# Tuning a nanobody against an NAD(P)H-binding protein

The starting design is a nanobody (VHH) that sits on a largely helical face of an NAD(P)H-binding protein from Limosilactobacillus ingluviei. The target sequence may represent just one domain of that protein. All structures and outcomes here are computed predictions, with no binding measurements behind them.

Target sequence: MSKKMVILGAAGQIARQLTVRLLAETDLNLVLYGRHVSQRLARWAANDRVTLVDGDFQDQARLQAALVGTDWSI

Starting nanobody: QVQLQESGGGLVQAGGSLRLSCAASGTVDSILFMGWYRQAPGKERELVAGITSGDVTNYADSVKSRFTISRDNAKNTVYLQMNSLKPEDTAVYYCAADTESPDELDYWGQGTQVTVSS

Predicted structure:
Amino acid sequence: MSKKMVILGAAGQIARQLTVRLLAETDLNLVLYGRHVSQRLARWAANDRVTLVDGDFQDQARLQAALVGTDWSI
Amino acid sequence: QVQLQESGGGLVQAGGSLRLSCAASGTVDSILFMGWYRQAPGKERELVAGITSGDVTNYADSVKSRFTISRDNAKNTVYLQMNSLKPEDTAVYYCAADTESPDELDYWGQGTQVTVSS
């Protein structure tokens, strides 16, 4: 069963590098969370392993609560 | 400090094929993703296909099975093989790159016109 990871601040410099490495080296499903990431990270929209979620820093707690069953977040 | 140069566009009859090339120069080791976007008159720019430095590919649903993206690392070049072309594929095609720099979505080519006649 594939595991799920939430990446916060997903459009940031380090997060973009991490996303590429995780997609290549693992079978994780990724939730890319951040402000306006549906536009900023639109290149991932067609990837079945990636979910883009728009939210700000204060919405993190609600995202984590709504994603019960998520294995990791960062 | 990445420069992108597209080539291979042109006019083709429906059902035909074209191959687009995008050559990268400059700080090419920093590239995380290279991809093709297209924009038709009156429409928003959309992702067509992309490939990561880890060889993960992505395709828009509208082009799956017809288009293939590939990479030649020795030449720092990505290719888009476009088969079974349709008039609705008519657009300006742009190559774009994302890099390890602090700035996201940072490099674009000038675009190459693809026109598919019926």

Residues are numbered sequentially along each chain, without an antibody numbering scheme. The binder's third binding loop, CDR3, faces a cluster of arginines: its Asp98 forms salt bridges with target Arg16 and Arg43, its Glu104 pairs with target Arg40, and the intervening backbone hydrogen-bonds to target Gln13 and Arg16.

In CDR1, Leu32 rests on target Arg16 and Gln17, while Phe33 joins framework Leu47 against target Arg43. In CDR2, Thr52 meets target Val20 and Trp44, Val56 covers target Leu23 and Ala24, and Asn58 lies against target Trp44 and Asn47.

## 1. G54Y, S101D and E104D

The first candidate combines G54Y in CDR2 with S101D and E104D in CDR3, and it comes out ahead of the starting design in the prediction. Gly54 only grazes target Val20 and Ala24, whereas Tyr54 packs against both and against Arg21, plausibly covering helix surface that glycine leaves open. Asp101 keeps serine's backbone hydrogen bond to target Arg16. The shorter Asp104 retains the salt bridge to target Arg40 and the contact with Arg16, adding packing on Ala11 and Arg40.

Elsewhere, binder Phe33 gains target Trp44, and binder Val56 loses target Leu23. No substitution can be credited alone, and all three are carried forward as the running best.

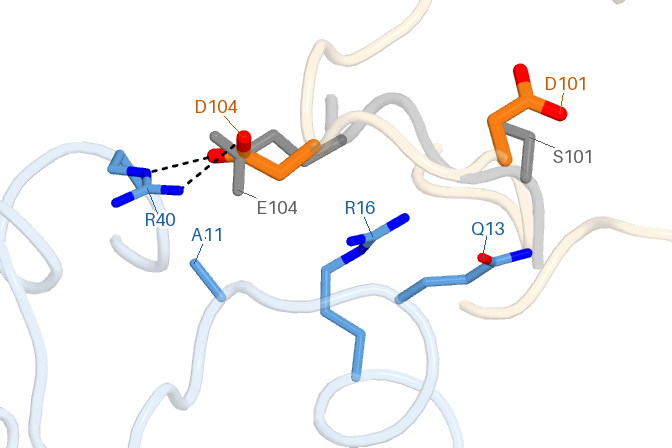
E104D and S101D beside target Ala11, Gln13, Arg16 and Arg40, with old side chains gray, new ones orange and target residues blue. In every panel, a dashed line is a polar contact in that particular model; some don't hold up in repeat predictions, and the text doesn't count them.

## 2. L32Y, E100Q and D101M

Together, L32Y, E100Q and D101M are predicted to be severely damaging. Tyr32 adds a hydrogen bond to target Arg16 and packing on Val20, and positions 100 and 101 keep their backbone bonds. However, binder Thr99 loses its bond to target Arg16, Phe33 leaves target Trp44, and Asp104 leaves target Ala11. Removing two acids near an arginine-rich surface may also contribute. The running best stands.

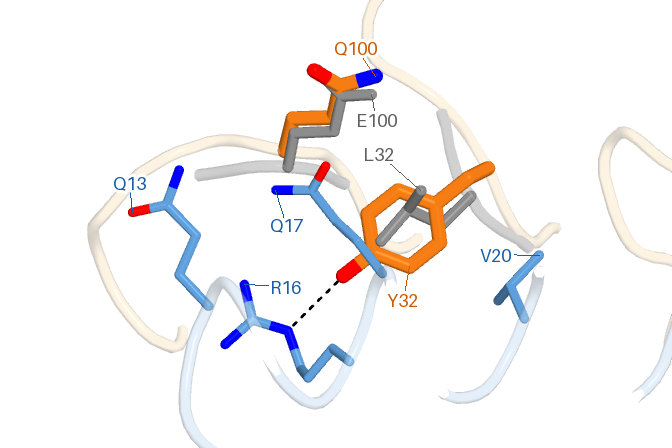
L32Y and E100Q with target Gln13, Arg16, Gln17 and Val20.

## 3. F33L

The CDR1 substitution F33L is inferior by the score and is dropped. Leucine still touches target Arg43 and Trp44, but its neighbors readjust. Binder Leu32 and Tyr37 gain contacts, while Leu47 loses target Arg43, Thr52 loses target Trp44, and Asp98 loses its salt bridge to target Arg16. A flat aromatic ring may support this arrangement better than a branched side chain.

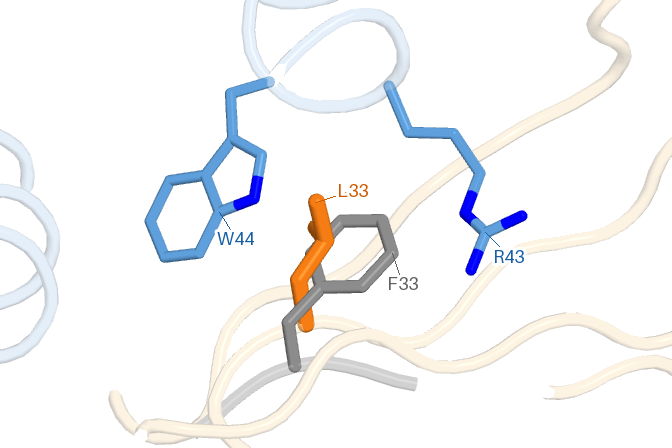
F33L with target Arg43 and Trp44.

## 4. D106E

D106E, in CDR3, is predicted to be tolerated, finishing about level with the running best. Either acid forms a salt bridge with target Arg43, so the extra methylene group seems to matter little. Asp106 stays.

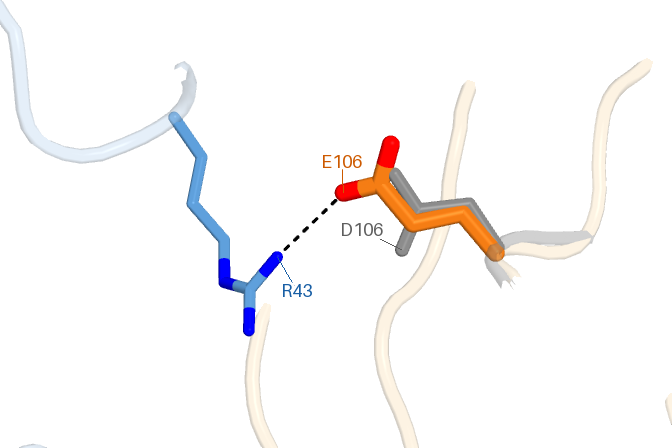
D106E beside target Arg43.

## 5. E100Y

With E100Y, the candidate falls far behind in the prediction. Tyrosine preserves the backbone hydrogen bond to target Gln13 and the packing on Gln17. The losses lie elsewhere: binder Phe33 no longer packs against target Trp44, nor Asp104 against target Ala11 and Arg40. Lost negative charge or added bulk may alter how CDR3 settles, and Glu100 is retained.

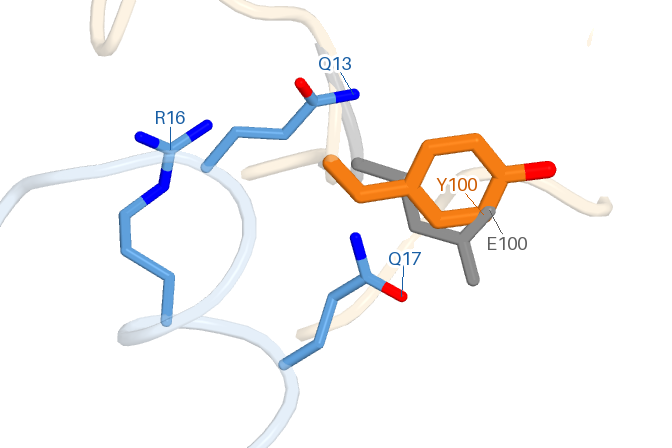
E100Y with target Gln13, Arg16 and Gln17.

## 6. D106L

D106L is predicted to be advantageous, and this candidate becomes the running best. The salt bridge from Asp106 to target Arg43 disappears, and leucine hardly reaches that residue, so the contacts do not explain the gain. An effect on the loop's own conformation is possible. A salt bridge seen in a model is therefore not necessarily worth preserving.

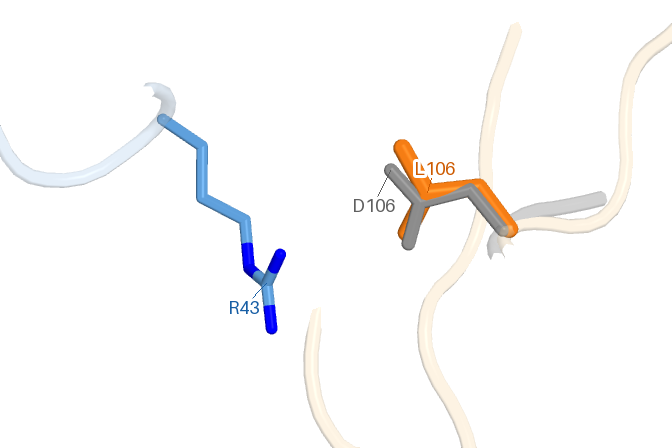
D106L beside target Arg43.

## 7. D104Y

D104Y comes out behind the new running best in the prediction and is set aside. Asp104 nestles against target Ala11, Arg16 and Arg40 and pairs with the charge of Arg40, while tyrosine merely brushes Arg16. Binder Thr99 and Asp103 also lose backbone bonds to target Arg16. New contacts from binder Leu32, Asp98 and Glu100 apparently do not compensate, suggesting that a compact acid suits this site.

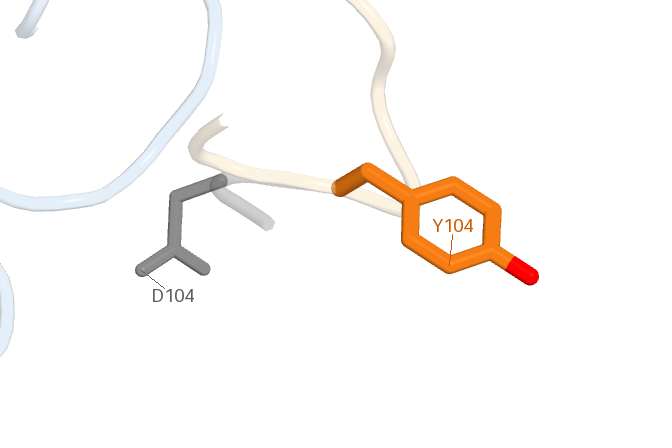
D104Y, with the old binder laid onto the new pose and no target residue close enough to draw.

## 8. Y54W

By the score, Y54W is greatly inferior. Tryptophan covers the same target residues as tyrosine, namely Val20, Arg21 and Ala24, yet packing is lost between binder Phe33 and target Trp44 and between binder Asp104 and target Arg40. The larger ring may disturb the binder's seating, though these changes hardly explain so large a drop. Tyr54 remains.

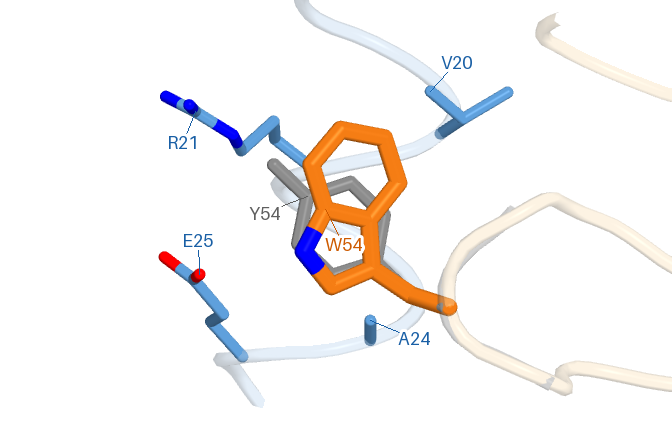
Y54W with target Val20, Arg21, Ala24 and Glu25.

## 9. L32I, T52D and Y54F

This candidate carries L32I, T52D and Y54F, and it lands far behind in the prediction. It has no reliable placement, so its contacts cannot be read. In the running best, Thr52 lies against target Val20 and Trp44, where burying a charged aspartate could be costly. That is only an inference, since the flanking helix contacts at binder positions 32 and 54 are altered too. None is kept.

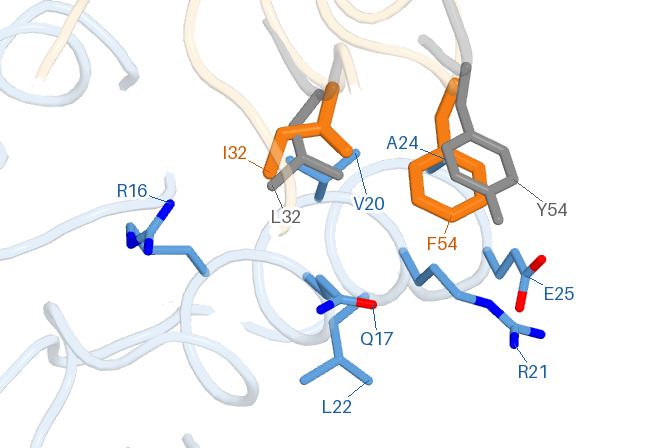
Y54F and L32I laid onto the earlier design's pose, near target Arg16, Gln17, Val20, Arg21 and Ala24.

## 10. L32N, Y54K and N58T

The combination of L32N, Y54K and N58T is predicted to be highly damaging and is discarded. Its position on the target is uncertain. Judging from the old contacts, Asn32 removes nonpolar surface from target Arg16 and Gln17, Lys54 brings positive charge near target Arg21, and Thr58 may miss the hydrogen bond to target Asn47. Any of these could contribute.

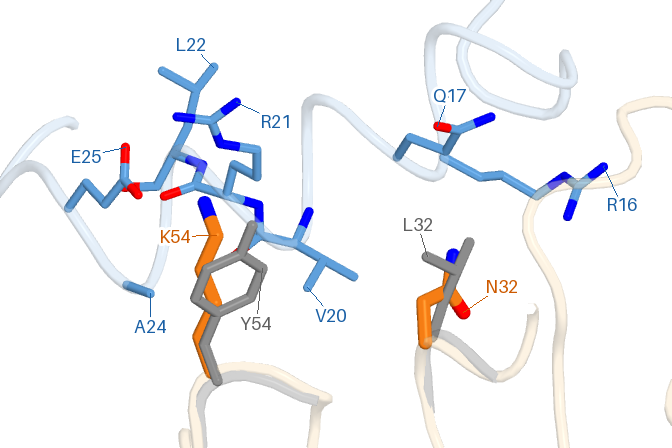
Y54K and L32N laid onto the earlier design's pose, near target Arg16, Gln17, Val20, Arg21 and Ala24.

## 11. F33S, N58G and D98E

F33S, N58G and D98E give a candidate that is far inferior by the score. The binder adopts a different pose. Ser33 meets target Ile14 in place of Arg43 and Trp44, and Gly58 skims target Leu18 instead of bonding to Asn47. Glu98 exchanges the arginine salt bridges for hydrogen bonds to the backbone of target Gln13 and Ile14. These new contacts probably reflect the loss of the original anchors, and the running best is unchanged.

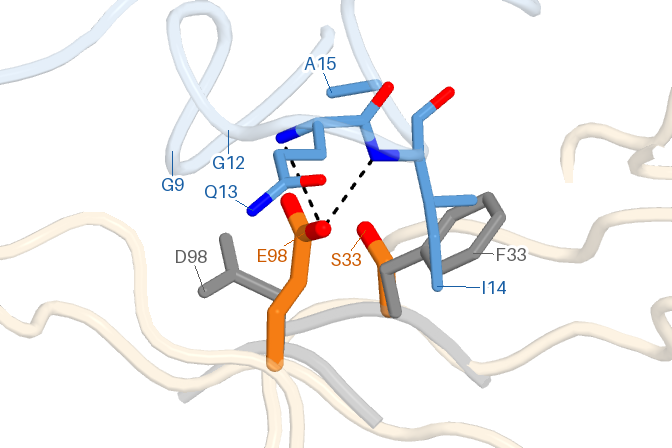
D98E and F33S near target Gly12, Gln13 and Ile14, with the old binder laid onto the new pose.

## 12. T52V, D98G and L106Y

Introducing T52V, D98G and L106Y puts the design far behind in the prediction, without a dependable pose. Valine removes the hydroxyl beside target Val20 and Trp44, and tyrosine enlarges a residue at the interface's edge. Glycine deletes the acid that bridges target Arg16 and Arg43, chemically the likeliest cause, although this candidate cannot separate the three. All are dropped.

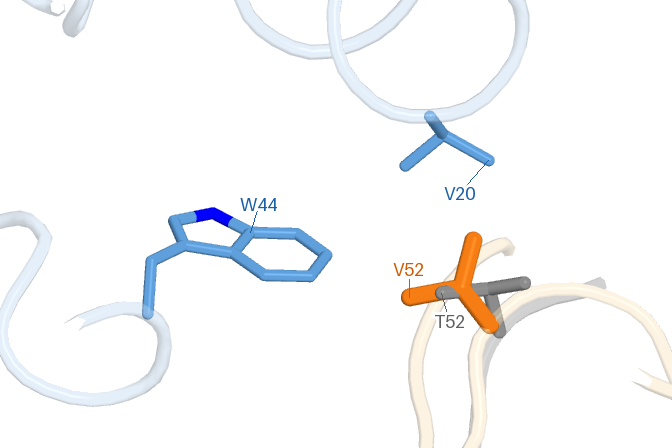
T52V laid onto the earlier design's pose, with target Val20 and Trp44.

## 13. Y54G, N58A and D101R

Y54G, N58A and D101R are jointly predicted to be very damaging and are not adopted. The pose shifts, and binder Phe33 parts from target Trp44. Gly54 gives up tyrosine's packing along the target helix, while Ala58 touches target Ala46 and Asn47 without the former hydrogen bond. Arg101 keeps the backbone bond to target Arg16 but may be repelled by its like charge.

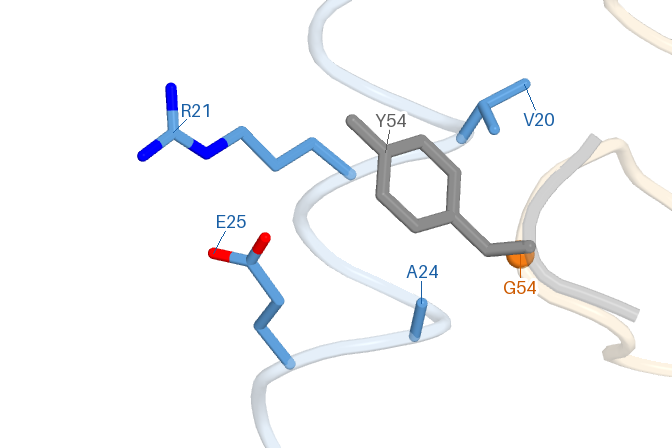
Y54G with target Val20, Arg21, Ala24 and Glu25.

## 14. D101Y, P102G and D104E

The CDR3 set D101Y, P102G and D104E proves inferior by the score. Tyr101 loses the backbone bond to target Arg16, and Gly102 keeps its own but loses proline's packing on target Gln13. Glu104 preserves aspartate's contacts and adds a backbone bond to target Arg43. Binder Glu100 switches its backbone bond from target Gln13 to Gln17, consistent with a rearranged, perhaps looser loop. The running best holds.

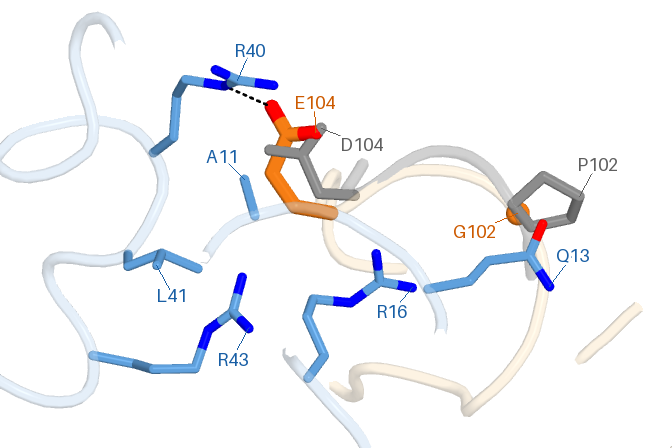
D104E and P102G with target Ala11, Gln13, Arg16, Arg40 and Arg43.

## 15. D98G

On its own, D98G is predicted to be severely damaging. Without the carboxylate that pairs with target Arg16 and Arg43, the binder cannot be placed with confidence. This substitution would thus suffice to explain candidate 12, though that does not show T52V or L106Y to be harmless. Asp98 stays.

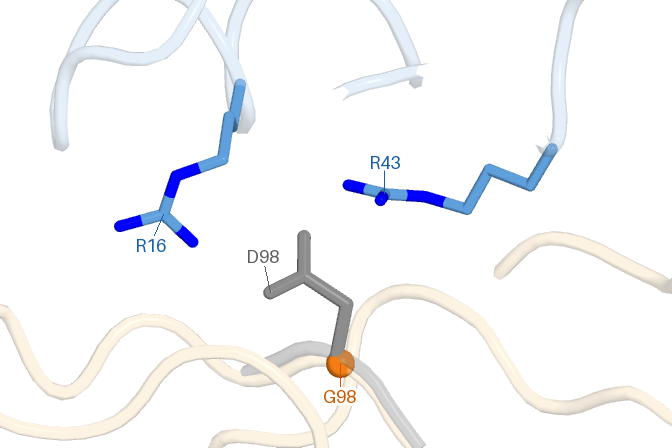
D98G laid onto the earlier design's pose, with target Arg16 and Arg43.

## 16. Y54V, P102H and D104Q

A candidate bearing Y54V, P102H and D104Q comes out far behind in the prediction and is abandoned. No trustworthy pose emerges. Valine offers less surface to target Val20, Arg21 and Ala24, histidine replaces the rigid proline beside target Gln13, and neutral glutamine cannot form a salt bridge with target Arg40. Their separate costs are unknown.

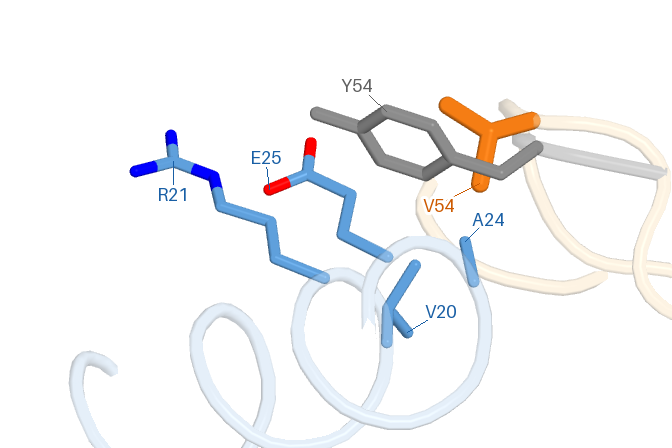
Y54V with target Val20, Arg21, Ala24 and Glu25.

## 17. N58W

N58W is roughly equal to the running best by the score. Tryptophan trades the hydrogen bond to target Asn47 for one to the backbone of Arg43, and it spreads across target Arg43, Trp44, Ala46 and Asn47. Meanwhile, binder Phe33 loses target Trp44. Gains and losses may cancel, and Asn58 is kept.

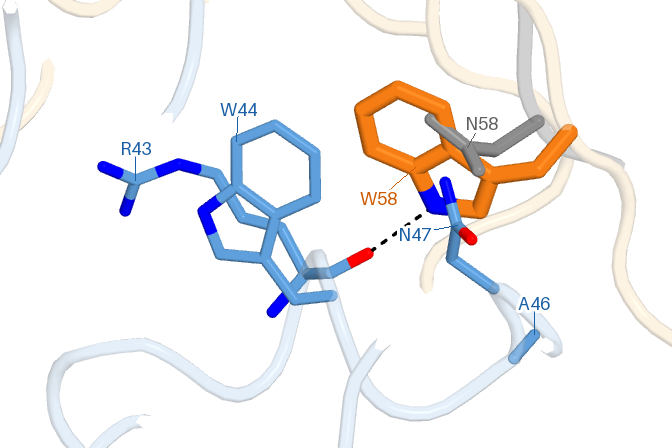
N58W with target Arg43, Trp44, Ala46 and Asn47.

## 18. L32F, Y54K and D98S

With L32F, Y54K and D98S, the design is greatly inferior by the score and is not retained. Its placement is unresolved. Serine cannot replace the salt bridges to target Arg16 and Arg43, which fits the result for D98G. Lysine near target Arg21 and a bulkier ring against target Arg16 and Gln17 may add to the cost.

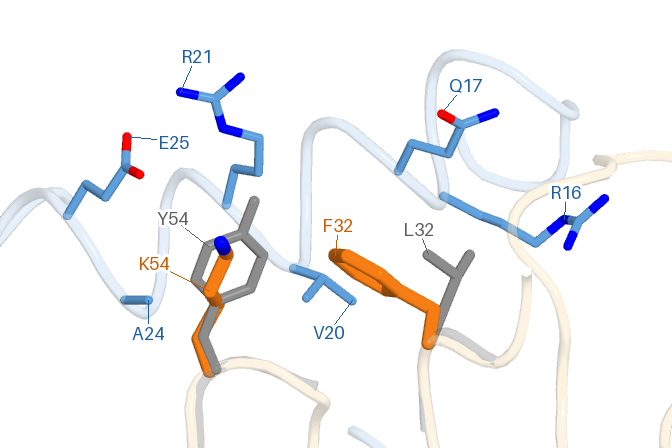
Y54K and L32F laid onto the earlier design's pose, near target Arg16, Gln17, Val20, Arg21 and Ala24.

## The resulting design and what the target favors

The overall best is candidate 6, which carries G54Y, S101D, E104D and D106L. It comes out ahead of the starting design, with a confidently predicted interface.

Final nanobody: QVQLQESGGGLVQAGGSLRLSCAASGTVDSILFMGWYRQAPGKERELVAGITSYDVTNYADSVKSRFTISRDNAKNTVYLQMNSLKPEDTAVYYCAADTEDPDDLLYWGQGTQVTVSS

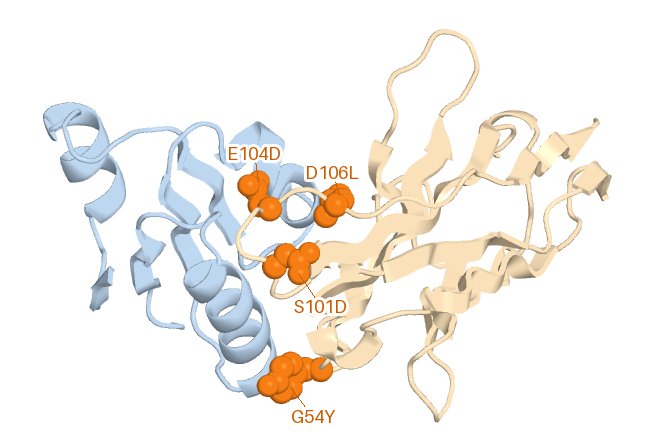
The whole final complex, with the target pale blue, the binder pale orange and side chains that differ from the start as orange spheres.

The predictions favor an acidic CDR3 facing target Arg16, Arg40 and Arg43. Single substitutions support keeping binder Asp98, Glu100 and Asp104, while the backbone from positions 99 to 103 supplies hydrogen bonds to target Gln13 and Arg16. The preference for acid does not extend to binder position 106, where leucine is favored.

Beside this charged patch, the predictions favor aromatic rings of moderate size: Phe33 against target Arg43 and Trp44, and Tyr54 across target Val20, Arg21 and Ala24. Binder position 58 accepts asparagine or tryptophan. Leu32 and Thr52 are sensible to retain, although neither is varied alone. The changes to avoid are removing the acid at 98, placing tyrosine at 100 or 104, replacing the ring at 33 with leucine, and enlarging 54 to tryptophan.